# Antibody side chains at an acidic surface of a UPF0122 protein

The target is UPF0122 protein HMPREF9630_02027 from Peptostreptococcaceae: MEIKKILEINELLDIYGDLLTVKQRQVMNLYYEEDLSLGEISEELNVSRQAVYDTAKKSEQLLYSYEKSLGVRNTGLKNKNFKEKLIAYLISFEDKYSNSLTQDELIDIKKITEFCKESLI

The starting binder is an antibody Fv: VH: QVQLVQSGAEVKKPGSSVKVSCKASGYTFTDYSISWVRQAPGQGLEYLGYINPASGTTNYNDKFKGRVTITADKSTSTAYMELSSLRSEDTAVYYCARGRKTNRPSGFYVWGQGTMVTVSS VL: DVVMTQSPLSLPVTLGQPASISCRSSQSLVSSNGYRLLYWFQQRPGQSPRRLIYKASKRVYGVPDRFSGSGSGTDFTLKISRVEAEDVGVYYCMQSLQTPPTFGQGTKLEIK

In silico complex, binder last:
């Protein structure tokens, strides 16, 4: 299993995990967060390995379906990129015009920059 | 049941080498990394390195200055840790632990029973 | 390397009473995704370490709910709400954000 998929599923579980059934969330946490093998999960939950596998695959499909429909992760990535660009523009503006701005204006720009750093994501 | 079974205790002289084995059972050996951690008497835990058995990729703690070599044999589901140029401060219990299928050491859900290595003249 | 500092190093506790163990890291343990990459392990006398808590506050499946983890980016706490006899052992924090992973010195919990 690729590292990229593991990280992606963990993000989707943080966003959409409460939309899964209790059993689905439990299997997904054991497999993707606690690093249990399918056989170990089968023993801990007293179900067949096939049932564990089917539950995990269905849960993955549901998480991707939720993201396709709702786009919460994608929107979060876009907001992070927007935040980074906005902060870069504010810093560039401050650098470009620092000799032309009053002390109060510089304070205001720094307040806006800090607000962006703290409030988005 | 998932197990990591290590080789028995060893007594070594300074300047020699030791090779500790860690045999995995109850899961697919190549699906997870194996890490090595040691514990000197009365001391805490110290990470040595890991191997991804599927690819053979390794990572070592720089503290050991190339004295550690970690290998894996897929046909026997066994990982090995070899520590060379032994010093008295290398006296410790050596553990193997199962991690994730990642290039980073983490997880440590399953641990071997430990192998005592004593270095004395 | 990230230095992990535990306190206290020795913790005698009366059965049934709470226990609290502190762990401080020399650097923030918050990943780019906001995860706090801090583990707690328990090592009972004569046994290998056992994972208790991951991501600072998440209990491993099967760990009793009397164990809880909390913390900020550098200051973390393991709490046992009501100490039982089987809780005797040494507790370690570990960070996994930076390579190599590094452990605290350990806290020995004893029943007095």
């Amino acid at each position: 299993m690729e590292i990229k998929k593991i990280l992606e599923i963990n993000e989707l579980l943080d966003i959409y995990g409460d939309l899964l059934t209790v059993k689905q969330r439990q299997v997904m946490n054991l497999y993707y967060e606690e690093d249990l093998s399918l056989g170990e999960i089968s023993e801990e939950l007293n179900v067949s390995r096939q049932a564990v596998y089917d539950t995990a695959k269905k849960s993955e499909q549901l998480l991707y379906s939720y993201e396709k429909s709702l786009g919460v992760r994608n929107t979060g990535l876009k907001n992070k990129n927007f935040k980074e660009k906005l902060i870069a523009y504010l810093i560039s503006f401050e650098d470009k015009y620092s000799n032309s701005l009053t002390q109060d204006e510089l304070i205001d720009i720094k307040k806006i920059t800090e607000f962006c750093k703290e409030s988005l994501i | 049941q998932v197990q990591l079974v290590q080789s028995g205790a060893e007594v070594k002289k300074p300047g020699s080498s030791v090779k500790v084995s860690c045999k995995a059972s109850g899961y697919t050996f190549t699906d997870y990394s194996i890490s090595w951690v040691r514990q000197a008497p009365g001391q805490g835990l110290e990470y040595l390195g890991y191997i991804n058995p599927a690819s053979g990729t390794t990572n070592y703690n720089d503290k050991f200055k190339g004295r550690v070599t970690i290998t894996a044999d897929k046909s026997t589901s066994t990982a090995y840790m070899e520590l060379s140029s032994l010093r008295s401060e290398d006296t410790a219990v050596y553990y193997c632990a199962r991690g994730r299928k990642t290039n980073r050491p983490s997880g440590f859900y399953v641990w071997g029973q430990g192998t005592m290595v004593t270095v004395s003249s | 390397d990230v230095v992990m500092t535990q306190s206290p190093l020795s913790l005698p506790v009366t059965l049934g009473q709470p226990a609290s163990i502190s762990c401080r890291s020399s650097q923030s343990l918050v990943s780019s995704n906001g995860y706090r990459l801090l583990y707690w392990f328990q090592q009972r006398p004569g046994q290998s370490p056992r994972r208790l808590i991951y991501k600072a506050s998440k209990r491993v499946y099967g760990v009793p709910d009397r164990f809880s983890g909390s913390g900020s980016g550098t200051d973390f706490t393991l709490k046992i709400s009501r100490v039982e006899a089987e809780d005797v052992g040494v507790y370690y924090c570990m960070q996994s954000l930076q390579t190599p992973p590094t452990f605290g010195q350990g806290t020995k919990l004893e029943i007095k």

Binder residues carry the label HC (heavy chain) or LC (light chain), and unlabelled residues belong to the target. Numbering runs sequentially along each chain, without an antibody numbering scheme. All structures and binding outcomes here are computed predictions, not experimental measurements.

The site centres on an acidic helix end, Glu33 and Glu34, and the loop that follows, Asp35, Leu36 and Ser37. The next helix adds Glu40, Glu44 and Leu45, while the N-terminal helical region presents Ile3, Glu11 and Asp14. Each mutant is made from the current lead, initially the starting Fv, and compared with it.

## The heavy chain at the target loop

The first mutant is HC R98Y + LC K58S. HC Arg98, in CDR-H3, forms a salt bridge with Glu40 and a hydrogen bond to the Asp35 backbone. LC Lys58, in CDR-L2, pairs with Glu33 but lies near the like charge of Arg25.

Predicted binding is much weaker, and the complex cannot be placed reliably. Removing positive charges from an acidic interface is a plausible cause, although the effects of the two edits cannot be separated.

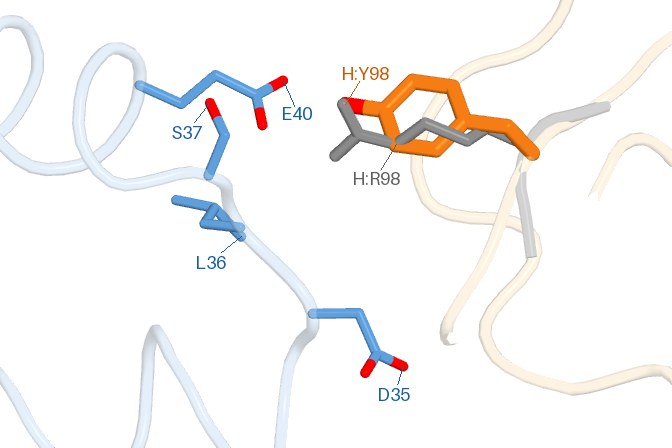
HC R98Y is overlaid on the earlier pose, with the old side chain gray, the new one orange, and target Asp35, Leu36, Ser37 and Glu40 blue. The close-ups each come from a single predicted structure, whose polar contacts are dashed; a bond that most other predictions lack is treated as absent in the text.

HC Y32F removes a hydroxyl from CDR-H1, where the tyrosine rests against Asp35 and Ser37 and hydrogen-bonds to the backbone of Leu36 and Ser37. The edit is predicted to be neutral and is not kept. Phenylalanine preserves the packing without the hydrogen bonds, suggesting that the ring matters more than its hydroxyl.

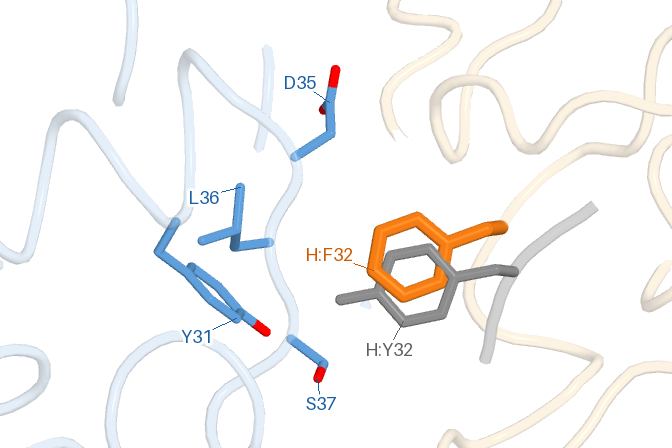
HC Y32F is shown with target Tyr31, Asp35, Leu36 and Ser37.

HC R100Y replaces a CDR-H3 arginine that packs and pairs with Asp35 and hydrogen-bonds to the Glu33 backbone. Predicted affinity is essentially unchanged, so the arginine stays. Tyrosine retains only the packing against Asp35, which may be enough in this setting.

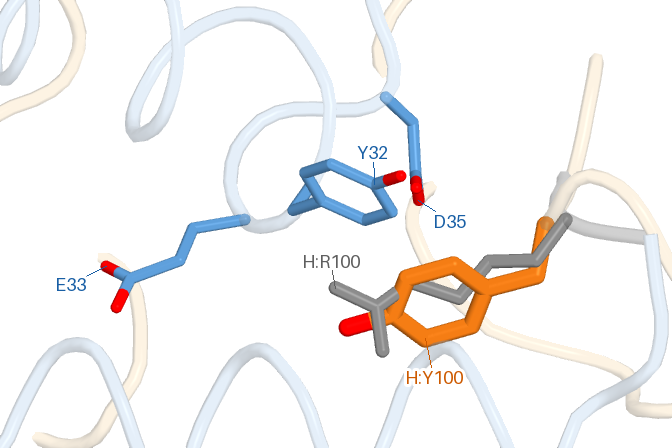
HC R100Y is shown with target Tyr32, Glu33 and Asp35.

HC Y27T shortens a CDR-H1 residue that only grazes Ser37. The predicted effect is strongly negative, and no dependable binding geometry emerges. So slight a contact does not explain the loss. The aromatic ring may instead support the shape of its own loop.

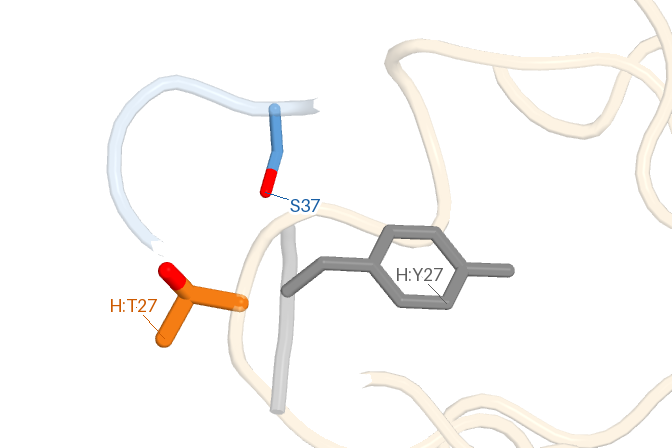
HC Y27T is overlaid on the earlier pose beside target Ser37.

## The light chain on the flanking helices

LC Y61S alters CDR-L2, where the tyrosine lies against Leu30, Glu44 and Leu45 and its backbone hydrogen-bonds to Glu34. This mutant is predicted to be deleterious. Its pose is too uncertain to assign contacts, but serine is probably too small to cover the leucines.

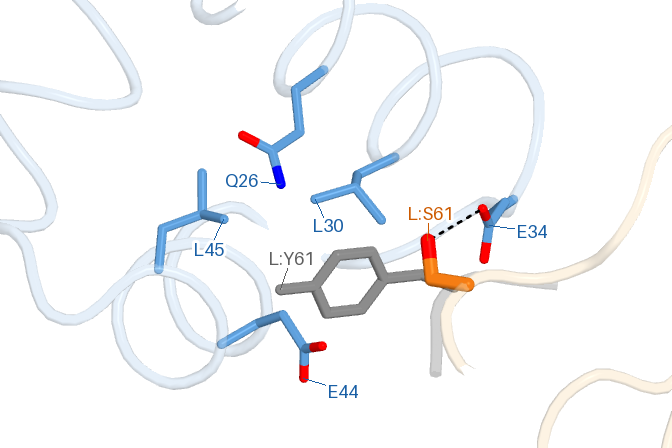
LC Y61S is shown with target Gln26, Leu30, Glu34, Glu44 and Leu45.

LC Y35R changes a CDR-L1 tyrosine that touches Asp14 and hydrogen-bonds to it. Predicted binding is about the same, and the starting Fv remains the current lead. Arginine forms a salt bridge with Asp14 and leans on Asn10, apparently an even exchange for the old contacts.

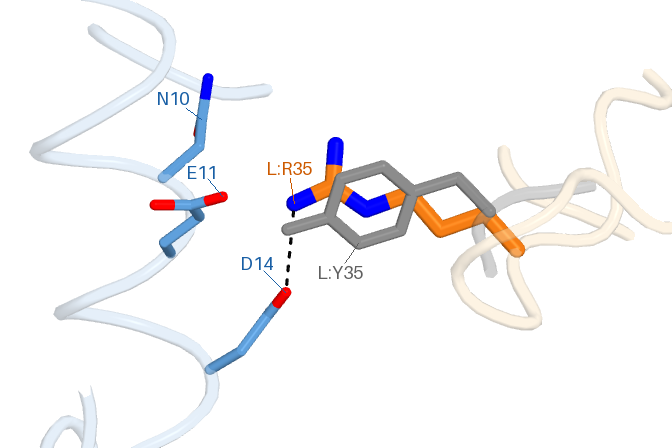
LC Y35R is shown with target Asn10, Glu11 and Asp14.

## Around Glu34 and Leu36

HC Y109R puts a positive charge at a CDR-H3 position where tyrosine packs against Leu36. Predicted affinity is higher, and the mutant becomes the current lead.

Arginine keeps the Leu36 contact and engages Glu34 through a salt bridge and a hydrogen bond to its backbone, although LC Arg51 loses its packing there. The gain probably reflects the dual character of arginine: its aliphatic stem can rest on a leucine while its charged tip reaches a carboxylate.

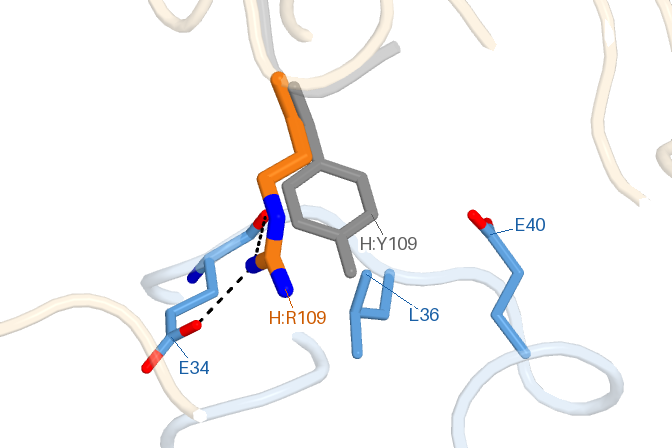
HC Y109R is shown with target Glu34, Leu36 and Glu40.

LC Y61S is now made in this background, again removing the ring that covers Leu30, Glu44 and Leu45. The predicted effect is negative. Serine keeps the backbone hydrogen bond to Glu34 and adds a hydrogen bond to Glu44, but the packing disappears. A polar contact seems a poor substitute for burying this surface.

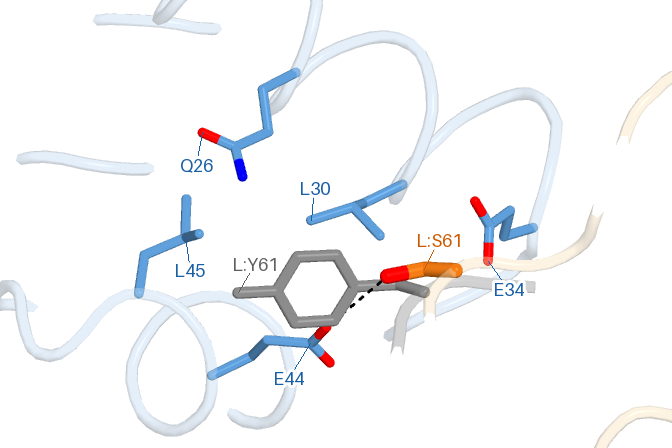
LC Y61S is shown among target Gln26, Leu30, Glu34, Glu44 and Leu45.

LC V60F enlarges the neighbouring CDR-L2 residue, a valine that scarcely reaches Glu34. The edit is predicted to be beneficial and is carried forward.

Phenylalanine packs against Glu34, and HC Arg109 trades its salt bridge with that residue for bridges with Glu40 and Glu44. Both the added packing and the rearranged charges may contribute, since an edit can act on the other antibody chain as well as on the target.

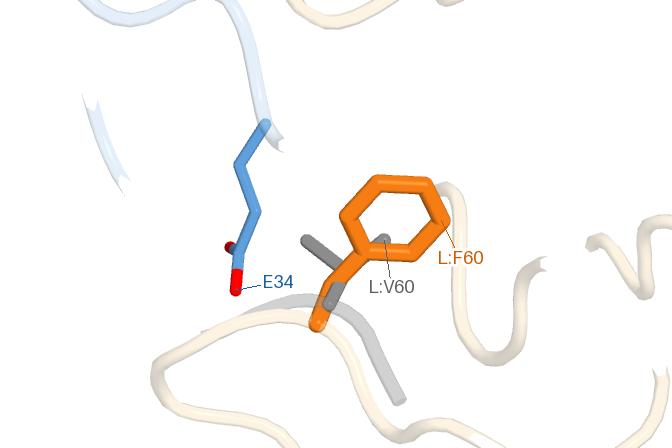
LC V60F is shown beside target Glu34.

LC F60M replaces that ring against Glu34 with a flexible, sulfur-containing side chain. Predicted affinity is much lower. Methionine still touches Glu34, but HC Arg109 loses its bridges to Glu40 and Glu44. Hydrophobic contact alone therefore appears insufficient, and the shape of methionine may unsettle the nearby charge pairs.

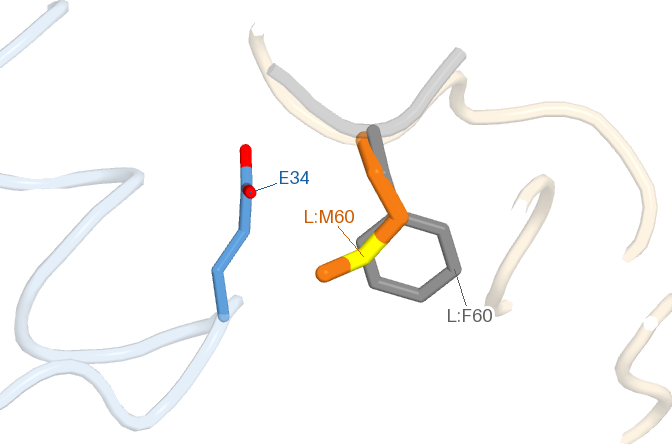
LC F60M is shown beside target Glu34.

## The light-chain contacts at Asp14 and Glu34

LC Y35W sets a larger ring in place of the tyrosine that packs and hydrogen-bonds at Asp14. The predicted effect is neutral, and tyrosine is retained. Tryptophan keeps a hydrogen bond to Asp14 and spreads over Leu7, Asn10 and Glu11, while LC Asn33 bonds to Glu11 and LC Lys58 pairs with Asp14. This patch seems to tolerate different large residues without rewarding extra contact.

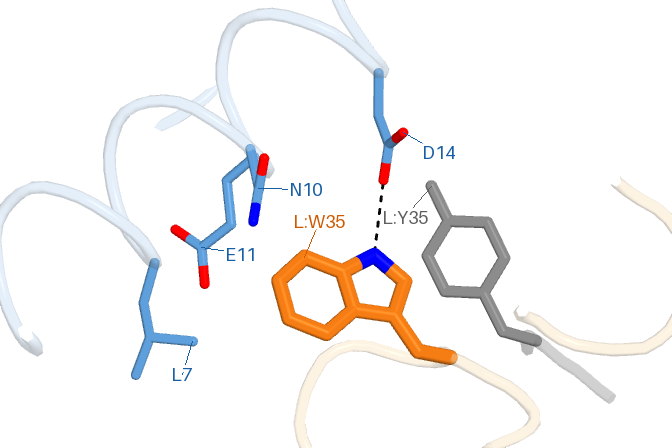
LC Y35W is shown with target Leu7, Asn10, Glu11 and Asp14.

LC Y35K + LC F60A changes both the tyrosine at Asp14 and the phenylalanine at Glu34. Predicted binding is weaker.

Lysine forms a salt bridge with Asp14, whereas alanine hardly reaches Glu34, against which LC Arg51 packs again. The HC Arg109 bridges persist, so they do not strictly require the ring. Earlier tolerance at LC position 35 makes the lost phenylalanine packing the likelier cause, but neither edit is tested alone.

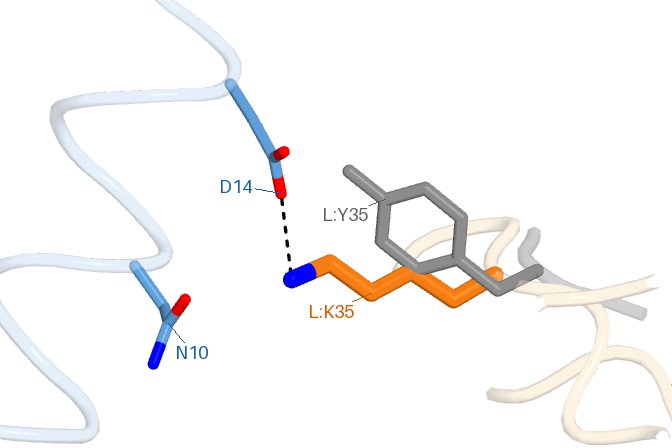
LC Y35K is shown with target Asn10 and Asp14.

## CDR-H3 and the surrounding loops

HC Y32F + HC T102G combines edits in CDR-H1 and CDR-H3. The tyrosine packs against Asp35 and Ser37 and bonds to the target loop's backbone, while the threonine now rests on Ile3 and Ile6. Together the edits are predicted to be beneficial, and both enter the current lead.

Phenylalanine keeps the ring contacts, and glycine only brushes Met1 and Ile6. Nearby, HC Arg100 hydrogen-bonds to the Glu33 backbone, the HC Lys101 backbone bonds to Asp35, and HC Arg104 settles against Ile3. Glycine may free CDR-H3 to fit more closely. The earlier neutral result for HC Y32F supports this reading, though it comes from a different background and the edits may cooperate.

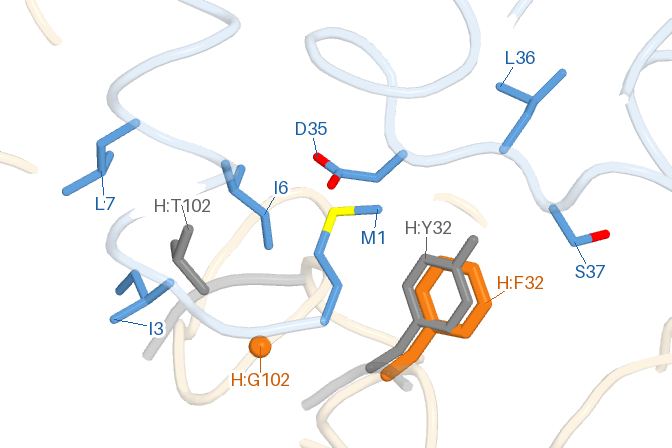
HC Y32F + HC T102G is shown with target Met1, Ile3, Ile6, Leu7, Asp35, Leu36 and Ser37.

HC R104W replaces the CDR-H3 arginine that lies on Ile3 and forms a salt bridge with Asp35. Lower affinity is predicted. Tryptophan finds no stable contact, and the hydrogen bonds just gained by HC Arg100 and HC Lys101 vanish. The arginine probably helps hold this stretch of loop against the target.

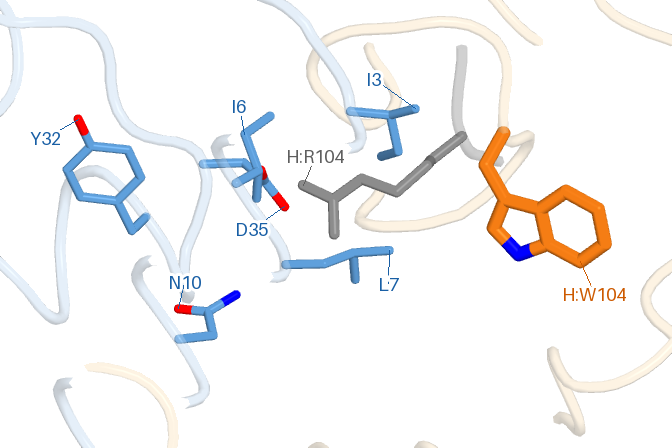
HC R104W is shown with target Ile3, Ile6, Leu7, Asn10, Tyr32 and Asp35.

HC R100S + LC F60H alters the arginine at Glu33 and Asp35 along with the phenylalanine at Glu34. The pair is predicted to be strongly deleterious.

Serine hydrogen-bonds to Asp35, and histidine both touches and hydrogen-bonds to Glu34. However, HC Arg104 loses its bridge to Asp35, and HC Arg109 loses its Glu44 bridge and Glu40 packing. The new hydrogen bonds apparently cannot offset a disrupted charge network, though the share of each edit is unknown.

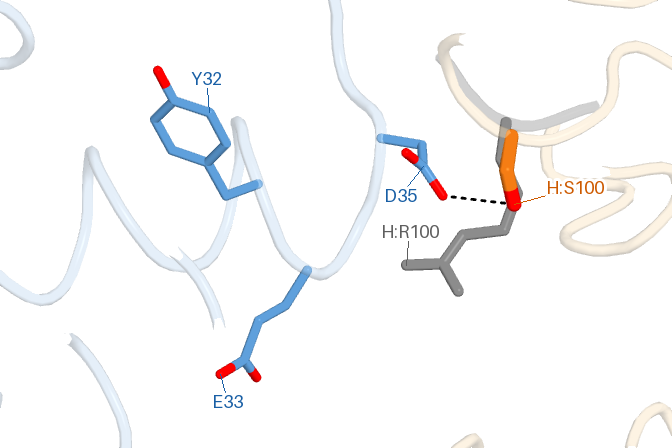
HC R100S is shown with target Tyr32, Glu33 and Asp35.

HC R109Y + LC Y61H replaces the arginine that touches Leu36 and pairs with Glu40 and Glu44, together with the tyrosine over Leu30, Glu44 and Leu45. The predicted effect is negative, so the current lead stands.

HC Tyr109 makes no lasting contact. LC His61 packs against Leu30, Glu34, Leu36 and Glu44 and adds a hydrogen bond to Glu34, but leaves Leu45. The earlier benefit of HC Y109R suggests that its reversal accounts for at least part of the loss.

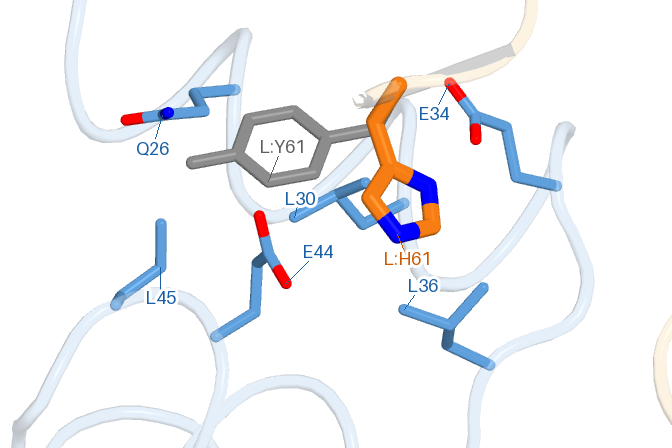
LC Y61H is shown with target Gln26, Leu30, Glu34, Leu36, Glu44 and Leu45.

## The interface as a whole

The best design of the series carries HC Y32F + HC T102G + HC Y109R + LC V60F, and its predicted binding is much stronger than that of the starting Fv.

Its sequence is: VH: QVQLVQSGAEVKKPGSSVKVSCKASGYTFTDFSISWVRQAPGQGLEYLGYINPASGTTNYNDKFKGRVTITADKSTSTAYMELSSLRSEDTAVYYCARGRKGNRPSGFRVWGQGTMVTVSS VL: DVVMTQSPLSLPVTLGQPASISCRSSQSLVSSNGYRLLYWFQQRPGQSPRRLIYKASKRFYGVPDRFSGSGSGTDFTLKISRVEAEDVGVYYCMQSLQTPPTFGQGTKLEIK

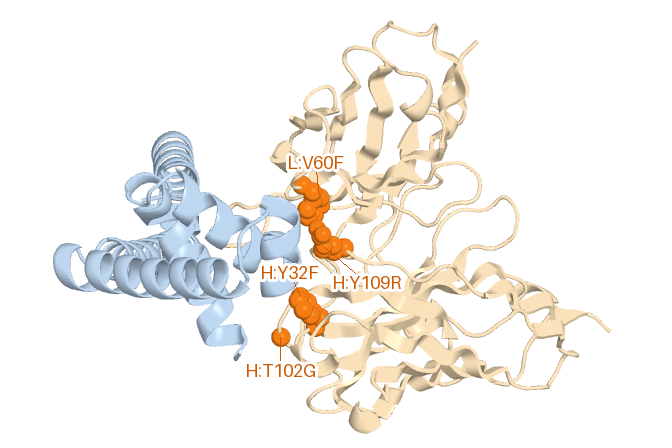
The whole final complex shows the target in pale blue and the binder in pale orange, with side chains that differ from the start as orange spheres.

The predictions favor a positively charged CDR-H3 across the acidic centre of the site. HC Arg109 pairs with Glu40 and Glu44, and HC Arg104 with Asp35. HC Arg98 at Glu40 also appears valuable, as does glycine at HC position 102, although the evidence for each comes from a double mutant.

They also favor aromatic rings in CDR-L2, with LC Phe60 against Glu34 and LC Tyr61 over Leu30 and Leu45. HC Tyr27 is preferred to threonine despite its slight contact. There is more latitude elsewhere: in the backgrounds tested, HC position 32 accepts tyrosine or phenylalanine, HC position 100 arginine or tyrosine, and LC position 35 tyrosine, arginine or tryptophan.

By these predictions, the changes to avoid are aromatic replacements for the arginines at HC positions 104 and 109, and probably 98, and small or flexible replacements for the CDR-L2 rings, even when they offer a new hydrogen bond.